# Swaps in a minibinder against a Streptomyces recombinase family protein

The surface this binder covers is built from helices, a strand and nearby loops, and it mixes hydrophobic side chains with charged ones. It belongs to a recombinase family protein from the Streptomyces violaceusniger group, and the sequence given may be one domain of that protein. All structures and binding effects here are predictions, and experiments might show otherwise.

Target sequence: MTDDAPAFVFIYDREFADDAESSESRISACREYARLMGWEVAGQWVEPQGSGNRLNWRGMAAAMAHQGNGRKAICLVSGWDRISIDPQEWVALRRLVHRAGGMCWSVDTASSVS

Starting binder, 64 residues: NKRRAAIRFVFKQIDQVIDDIAEIYIQVAKDPSKKEKAKKQLRELIEELYRLEEKLHELIFSPQ

The two are predicted to dock like this:
Amino acid sequence: MTDDAPAFVFIYDREFADDAESSESRISACREYARLMGWEVAGQWVEPQGSGNRLNWRGMAAAMAHQGNGRKAICLVSGWDRISIDPQEWVALRRLVHRAGGMCWSVDTASSVS
Amino acid sequence: NKRRAAIRFVFKQIDQVIDDIAEIYIQVAKDPSKKEKAKKQLRELIEELYRLEEKLHELIFSPQ
């Protein structure tokens, strides 16, 4: 990718008890996607099963803010449902990333069939 | 250059749409009578968000 590409990626994953795929598999998919796009993976954040307070999401957003220097960070997830299945929460969490100077992206959206 | 400017502009548009959606949810929480009007606004803004994200993907990854 060129100098116009986003500077780095923070991979975020959230574990559910009945997930069909392991967290390791979802994170691997994110790493492969970043490699294909030419994005540097600068961090990995995993919200453990049962965590309701999203400490890892908030820590990721804080890390994005500290890396500010005109460079854009991308929060990369394997699917949008890793952020939240509740639309209000989904938007509120994404707002935290945007206010930290980043944005969110999903592997499934980039490769989904309509 | 023009490509970088277009990418920055779309980022800014996405930023604004996220803010608008979040603010609508905040206002409905304060005044539930706004709920039915908000459903239409949210649908339109979420569709706009998806359109902007597709546009951003095209700007970043289209052939040169």

The binder meets the target with two helices. Every swap is in the binder, and each mutant is built from and compared with the reference, the best design so far.

1. What happens with tyrosine in place of Phe11, alanine in place of Asp15 and tyrosine in place of Ile18, all in helix 1? Phe11 rests on target Lys72 and Met103, Asp15 hydrogen-bonds to target His98, and Ile18 lies against target Arg94, Arg95 and His98. The mutant scores below the reference. The model cannot place it reliably, so there are no new contacts to read, and no single swap can be blamed.

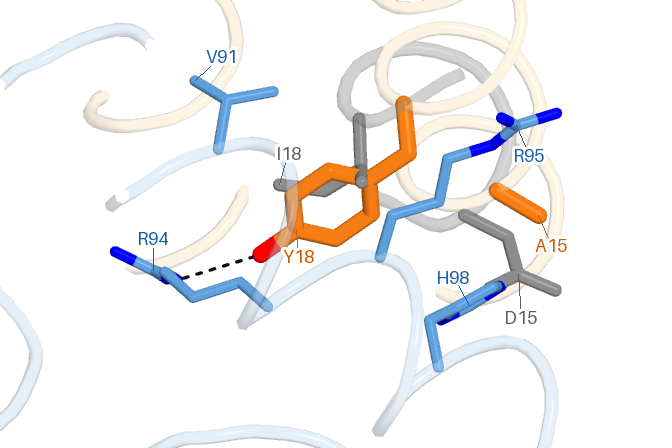
Tyrosine in place of Ile18 and alanine in place of Asp15 (old side chains gray, new ones orange), with target Val91, Arg94, Arg95 and His98 in blue. Each close-up shows one of several predicted models, with close polar atoms joined by dashes; the text counts only contacts that most of the models share.

2. How does tyrosine in place of Phe11 fare alongside proline in place of Tyr25 and leucine in place of Glu53? Phe11 touches target Lys72 and Met103, Tyr25 meets target Pro87 and Gln88, and Glu53, in helix 2, forms a salt bridge with target Arg94 and touches target Trp105. Binding is predicted to be weaker, and no dependable pose emerges. Proline may distort helix 1 and leucine cannot pair with arginine, but these effects are not separated.

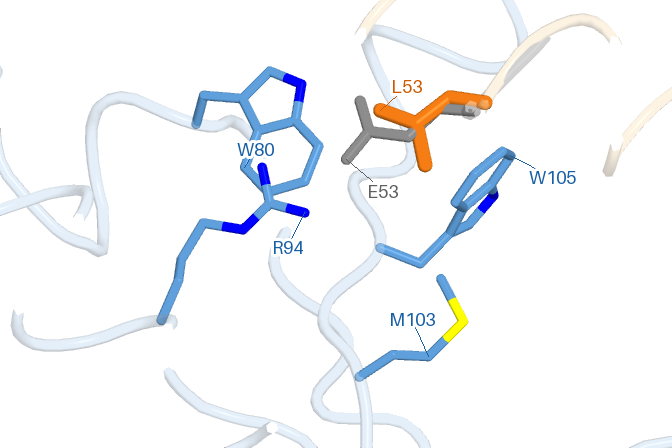
Leucine in place of Glu53, overlaid on the reference pose near target Trp80, Arg94, Met103 and Trp105.

3. What follows from asparagine in place of Asp19 and isoleucine in place of both Tyr25 and Leu56? In helix 1, Asp19 forms salt bridges with target Arg95 and Arg99, and Tyr25 covers target Pro87 and Gln88; in helix 2, Leu56 touches target Met103. By the model, this mutant is less likely to bind. Its position is uncertain, and the lost charge, the lost ring or the altered branching could each contribute.

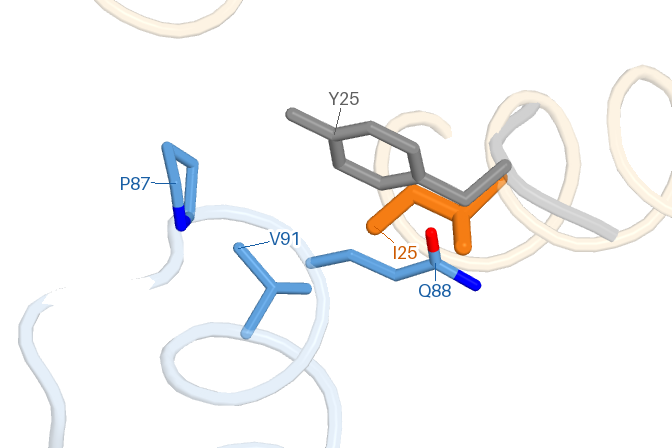
Isoleucine in place of Tyr25, overlaid on the reference pose near target Pro87, Gln88 and Val91.

4. How does the binder respond to leucine in place of Phe11, methionine in place of Ile14 and valine in place of Leu49? Phe11 contacts target Lys72 and Met103, nearby Ile14 contacts target His98, and Leu49 reaches from helix 2 to target Trp90. The swaps are predicted to destabilize the complex. All three remain hydrophobic, so shape may matter, but there is no reliable structure to show how.

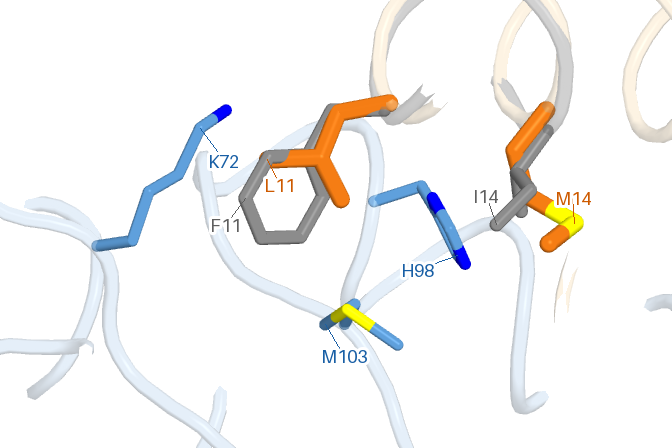
Leucine in place of Phe11 and methionine in place of Ile14, overlaid on the reference pose near target Lys72, His98 and Met103.

5. What does serine in place of Tyr25 do alone? The tyrosine lies against Pro87 and Gln88 in a target helix. This mutant is predicted to bind more weakly, and the model finds no convincing placement for it. Serine keeps a hydroxyl group but is probably too short to cover the surface that the ring covers.

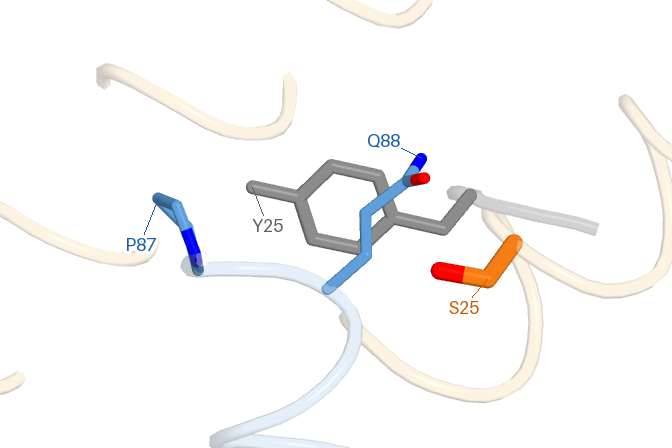
Serine in place of Tyr25, with target Pro87 and Gln88.

6. What about histidine in place of Tyr25, over the same target Pro87 and Gln88? The mutant scores below the reference, with its pose unresolved. Histidine is aromatic but smaller and more polar, which suggests that this spot prefers the broad face of tyrosine, a common partner for proline.

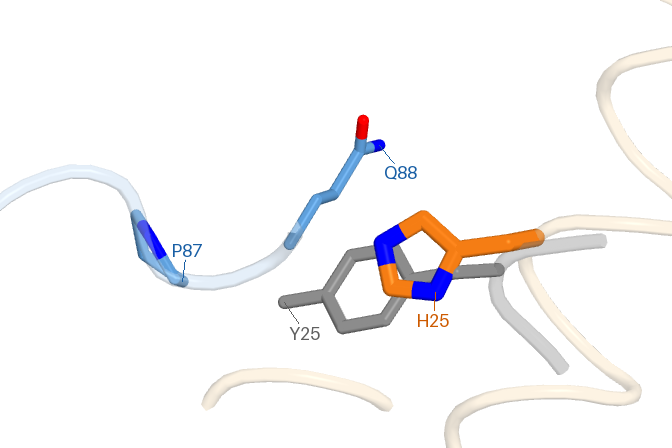
Histidine in place of Tyr25, with target Pro87 and Gln88.

7. What is the effect of methionine in place of Asp19? The aspartate pairs with target Arg95 and Arg99. The model rates binding as less likely and gives no trustworthy arrangement of the two chains. A neutral, hydrophobic side chain presumably leaves both arginines short of a negative partner.

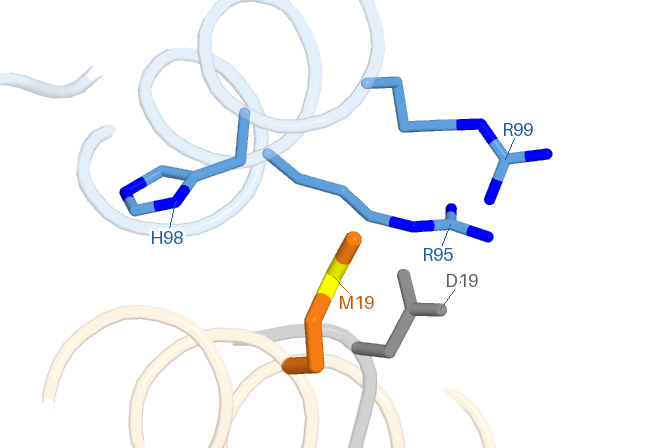
Methionine in place of Asp19, with target Arg95, His98 and Arg99.

8. How does serine in place of Asp19 fare at those salt bridges to target Arg95 and Arg99? Weaker binding is predicted, again without a settled pose. Since a small polar residue and a long hydrophobic one both fall short, as does the mutant containing asparagine, negative charge is probably what this position supplies.

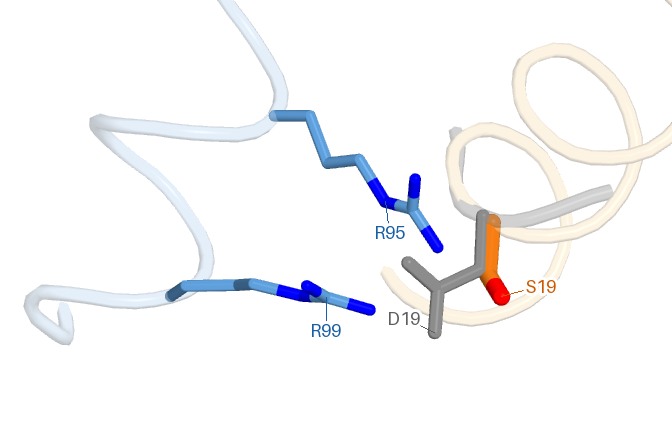
Serine in place of Asp19, overlaid on the reference pose near target Arg95 and Arg99.

9. What happens with phenylalanine in place of Ile46? This helix 2 isoleucine makes no consistent contact with the target. The mutant is predicted to bind far more tightly and becomes the reference, so Phe46 is carried forward. The new ring settles against target Trp90 and Val91, although binder Leu56 loses touch with target Met103. The larger side chain probably reaches a hydrophobic patch that isoleucine leaves uncovered.

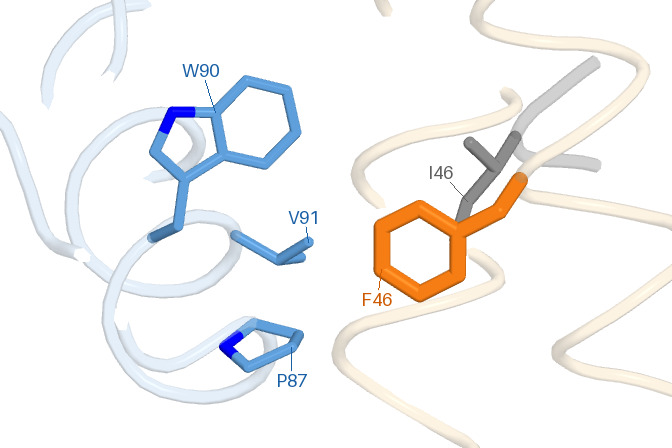
Phenylalanine in place of Ile46, with target Pro87, Trp90 and Val91.

10. What does valine in place of Leu49 do on its own? The leucine, a helical turn from binder Phe46, leans on target Trp90. The mutant scores far below the reference. Valine only grazes target Trp90 and Arg94, while binder Phe46 gains contact with target Pro87 and binder Glu53 with target Trp80. The shorter side chain likely leaves a gap that those additions cannot offset.

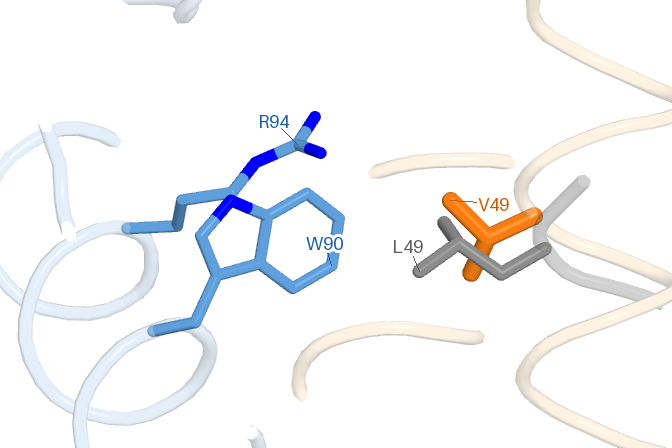
Valine in place of Leu49, with target Trp90 and Arg94.

11. What results from glutamine in place of Ala22, tyrosine in place of His57 and phenylalanine in place of Ile60? Ala22, in helix 1, touches target Arg95; in helix 2, His57 meets target Trp105 and Thr109, and Ile60 meets target Met37. The set is predicted to destabilize the complex greatly. Gln22 hydrogen-bonds to target Gln88, Tyr57 lies on target Met103 and Trp105, and Phe60 contacts target Lys72, Gly102 and Met103. The binder shifts, losing the salt bridge from its Arg4 to target Asp4 and the hydrogen bond from its Asp15 to target His98. The combined bulk may push it out of position.

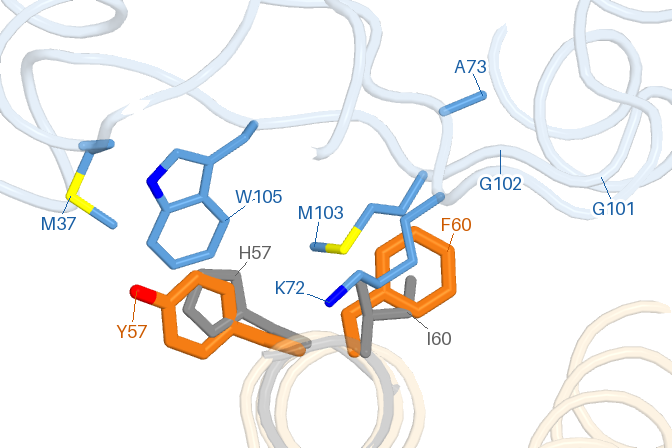
Phenylalanine in place of Ile60 and tyrosine in place of His57, with the old binder overlaid on the new pose near target Met37, Lys72, Met103 and Trp105.

12. How does the binder respond to serine in place of Glu53? The glutamate forms a salt bridge with target Arg94. This mutant is far less likely to bind, by the model, and cannot be placed with any certainty. Serine has neither the charge nor the reach of glutamate, so that pairing appears to be an important anchor.

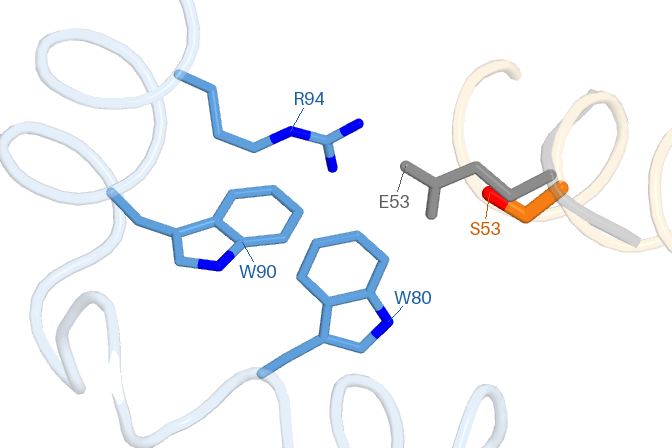
Serine in place of Glu53, overlaid on the reference pose near target Trp80, Trp90 and Arg94.

13. What comes of leucine in place of Ile21, aspartate in place of Glu53 and tyrosine in place of Phe61? Ile21, in helix 1, touches target Val91, Glu53 pairs with target Arg94, and Phe61, late in helix 2, rests on target Tyr33 and Met37. Predicted binding is much weaker. Yet all three positions keep their partners, Asp53 adds contact with target Trp80, and Tyr61 adds a hydrogen bond to target Tyr33. The contacts do not explain the drop.

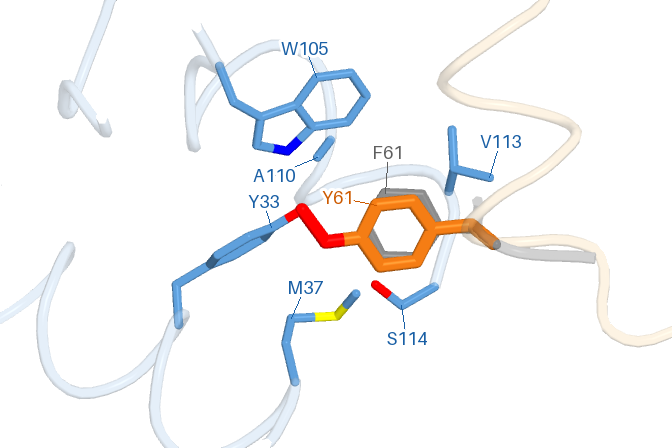
Tyrosine in place of Phe61, with target residues including Tyr33, Met37 and Trp105.

14. What is the effect of aspartate in place of Phe11, leucine in place of Val28 and glutamate in place of Tyr50? Phe11 sits on target Lys72 and Met103, while Val28 in helix 1 and Tyr50 in helix 2 have no lasting target contact. The mutant scores far below the reference. Asp11 forms a salt bridge with target Lys72, but Leu28 and Glu50 find no steady partner. Binder Ile18 loses target His98, and binder Ile60 loses target Met37. Lost packing may outweigh the new charge pair, though no swap is isolated.

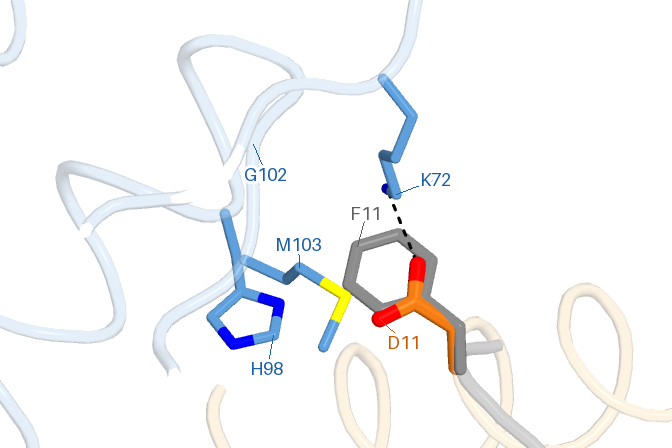
Aspartate in place of Phe11, with target Lys72, His98, Gly102 and Met103.

15. What does glutamine in place of Glu23 do? This helix 1 glutamate makes a salt bridge with target Arg95. The mutant is predicted to bind more weakly. Glutamine merely brushes that arginine, while binder Leu56 regains target Met103. The two side chains are nearly the same size, which points to lost charge as the likely cause.

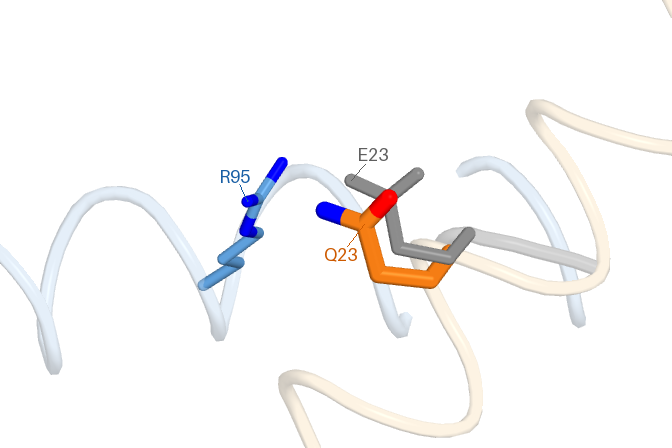
Glutamine in place of Glu23, with target Arg95.

16. What follows from threonine in place of Ile18, aspartate in place of Glu23 and leucine in place of Glu53? Ile18 lies among target Arg94, Arg95 and His98, Glu23 pairs with target Arg95, and Glu53 with target Arg94. By the model, binding becomes much less likely, and no reliable pose is found. Losing the charge at position 53 could be enough, judging by the serine mutant there, but the two shortened side chains may add to the cost.

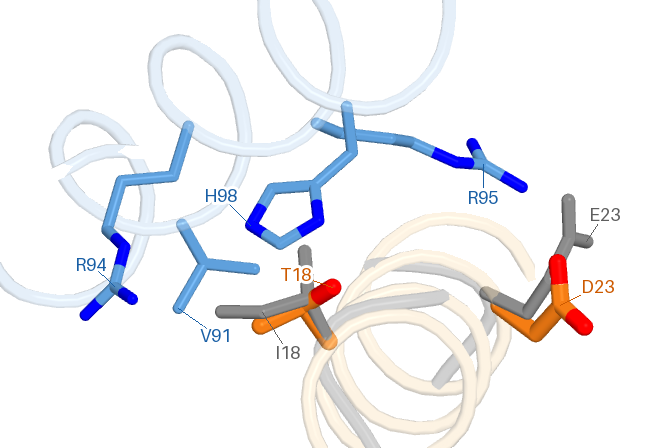
Threonine in place of Ile18 and aspartate in place of Glu23, overlaid on the reference pose near target Val91, Arg94, Arg95 and His98.

17. How does arginine in place of His57 fare? The histidine touches target Trp105 and Thr109. This swap is predicted to stabilize the complex, and Arg57 joins Phe46 in the reference. Arginine keeps both contacts and adds a hydrogen bond to the backbone of target Ser106, although binder Ile60 loses target Met37 and binder Phe61 loses target Tyr33. Its length probably helps by bringing a hydrogen-bond donor within reach of the target strand.

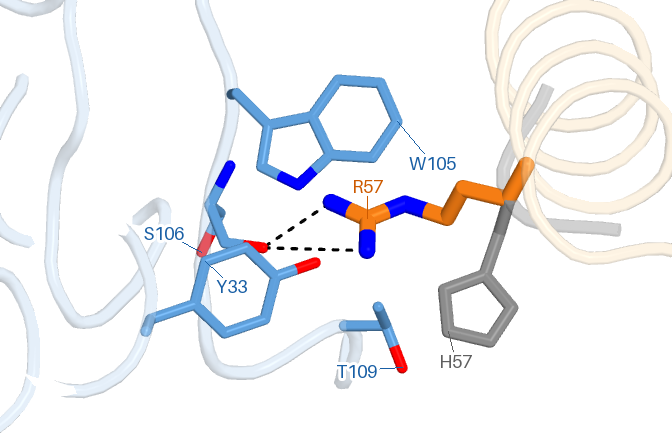
Arginine in place of His57, with target Tyr33, Trp105, Ser106 and Thr109.

18. What happens with lysine in place of Phe11, leucine in place of Ile18 and valine in place of Ile60? Phe11 contacts target Lys72 and Met103, Ile18 contacts target Arg94, Arg95 and His98, and Ile60 now rests on target Trp105. The mutant scores above the reference, and all three swaps are kept. Leu18 retains the old partners and adds target Val91, Val60 stays on target Trp105, and Lys11 touches target Met103 while sitting near the like charge of target Lys72. Binder Phe46 gains target Ser114, and binder Tyr50 gains target Trp90 and Val113. Broader packing may outweigh any repulsion, but no one swap can take the credit.

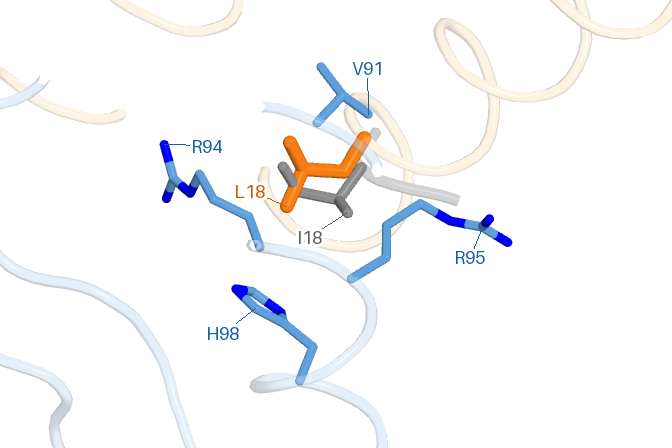
Leucine in place of Ile18, with target Val91, Arg94, Arg95 and His98.

The best design overall carries Lys11, Leu18, Phe46, Arg57 and Val60. It scores far above the starting binder, and its interface is predicted with confidence.

Final sequence: NKRRAAIRFVKKQIDQVLDDIAEIYIQVAKDPSKKEKAKKQLRELFEELYRLEEKLRELVFSPQ

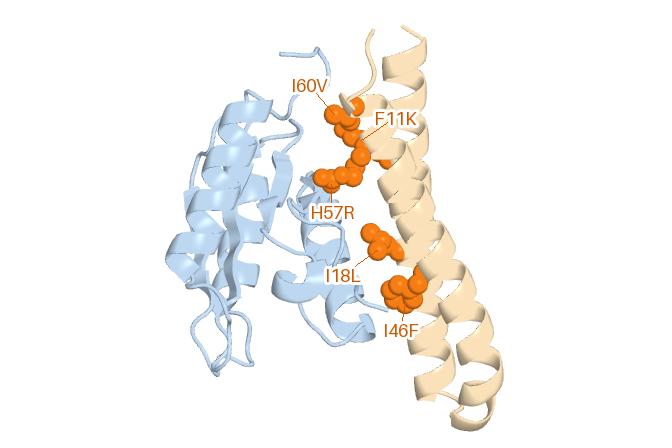
The whole final complex, with the target in pale blue, the binder in pale orange and the side chains that differ from the start as orange spheres.

The predictions favor a binder that covers the target's Pro87, Trp90 and Val91 with large hydrophobic side chains. Phenylalanine at binder position 46 brings the largest gain, leucine suits 49 far better than the shorter valine, and tyrosine at 25 outperforms serine and histidine. Binder Leu18, Ile21 and Tyr50 extend this packing.

They also favor acidic residues facing the target's arginines: binder Glu53 for target Arg94, and binder Asp19 for target Arg95. Glutamate is preferred to glutamine at position 23 too, although its salt bridge is not among the final contacts. Along the target strand, a long donor such as arginine at binder position 57 reaches the backbone of target Ser106, while hydrophobic residues at 56, 60 and 61 gather around target Trp105. Position 11 need not be aromatic, at least alongside binder Leu18 and Val60.

By the model, the things to avoid are neutralizing those acids, shrinking the side chains at 25 or 49, and adding bulk at 22, 57 and 60 together. A new hydrogen bond or salt bridge does not by itself ensure tighter predicted binding, so each is best weighed against what changes elsewhere in the interface.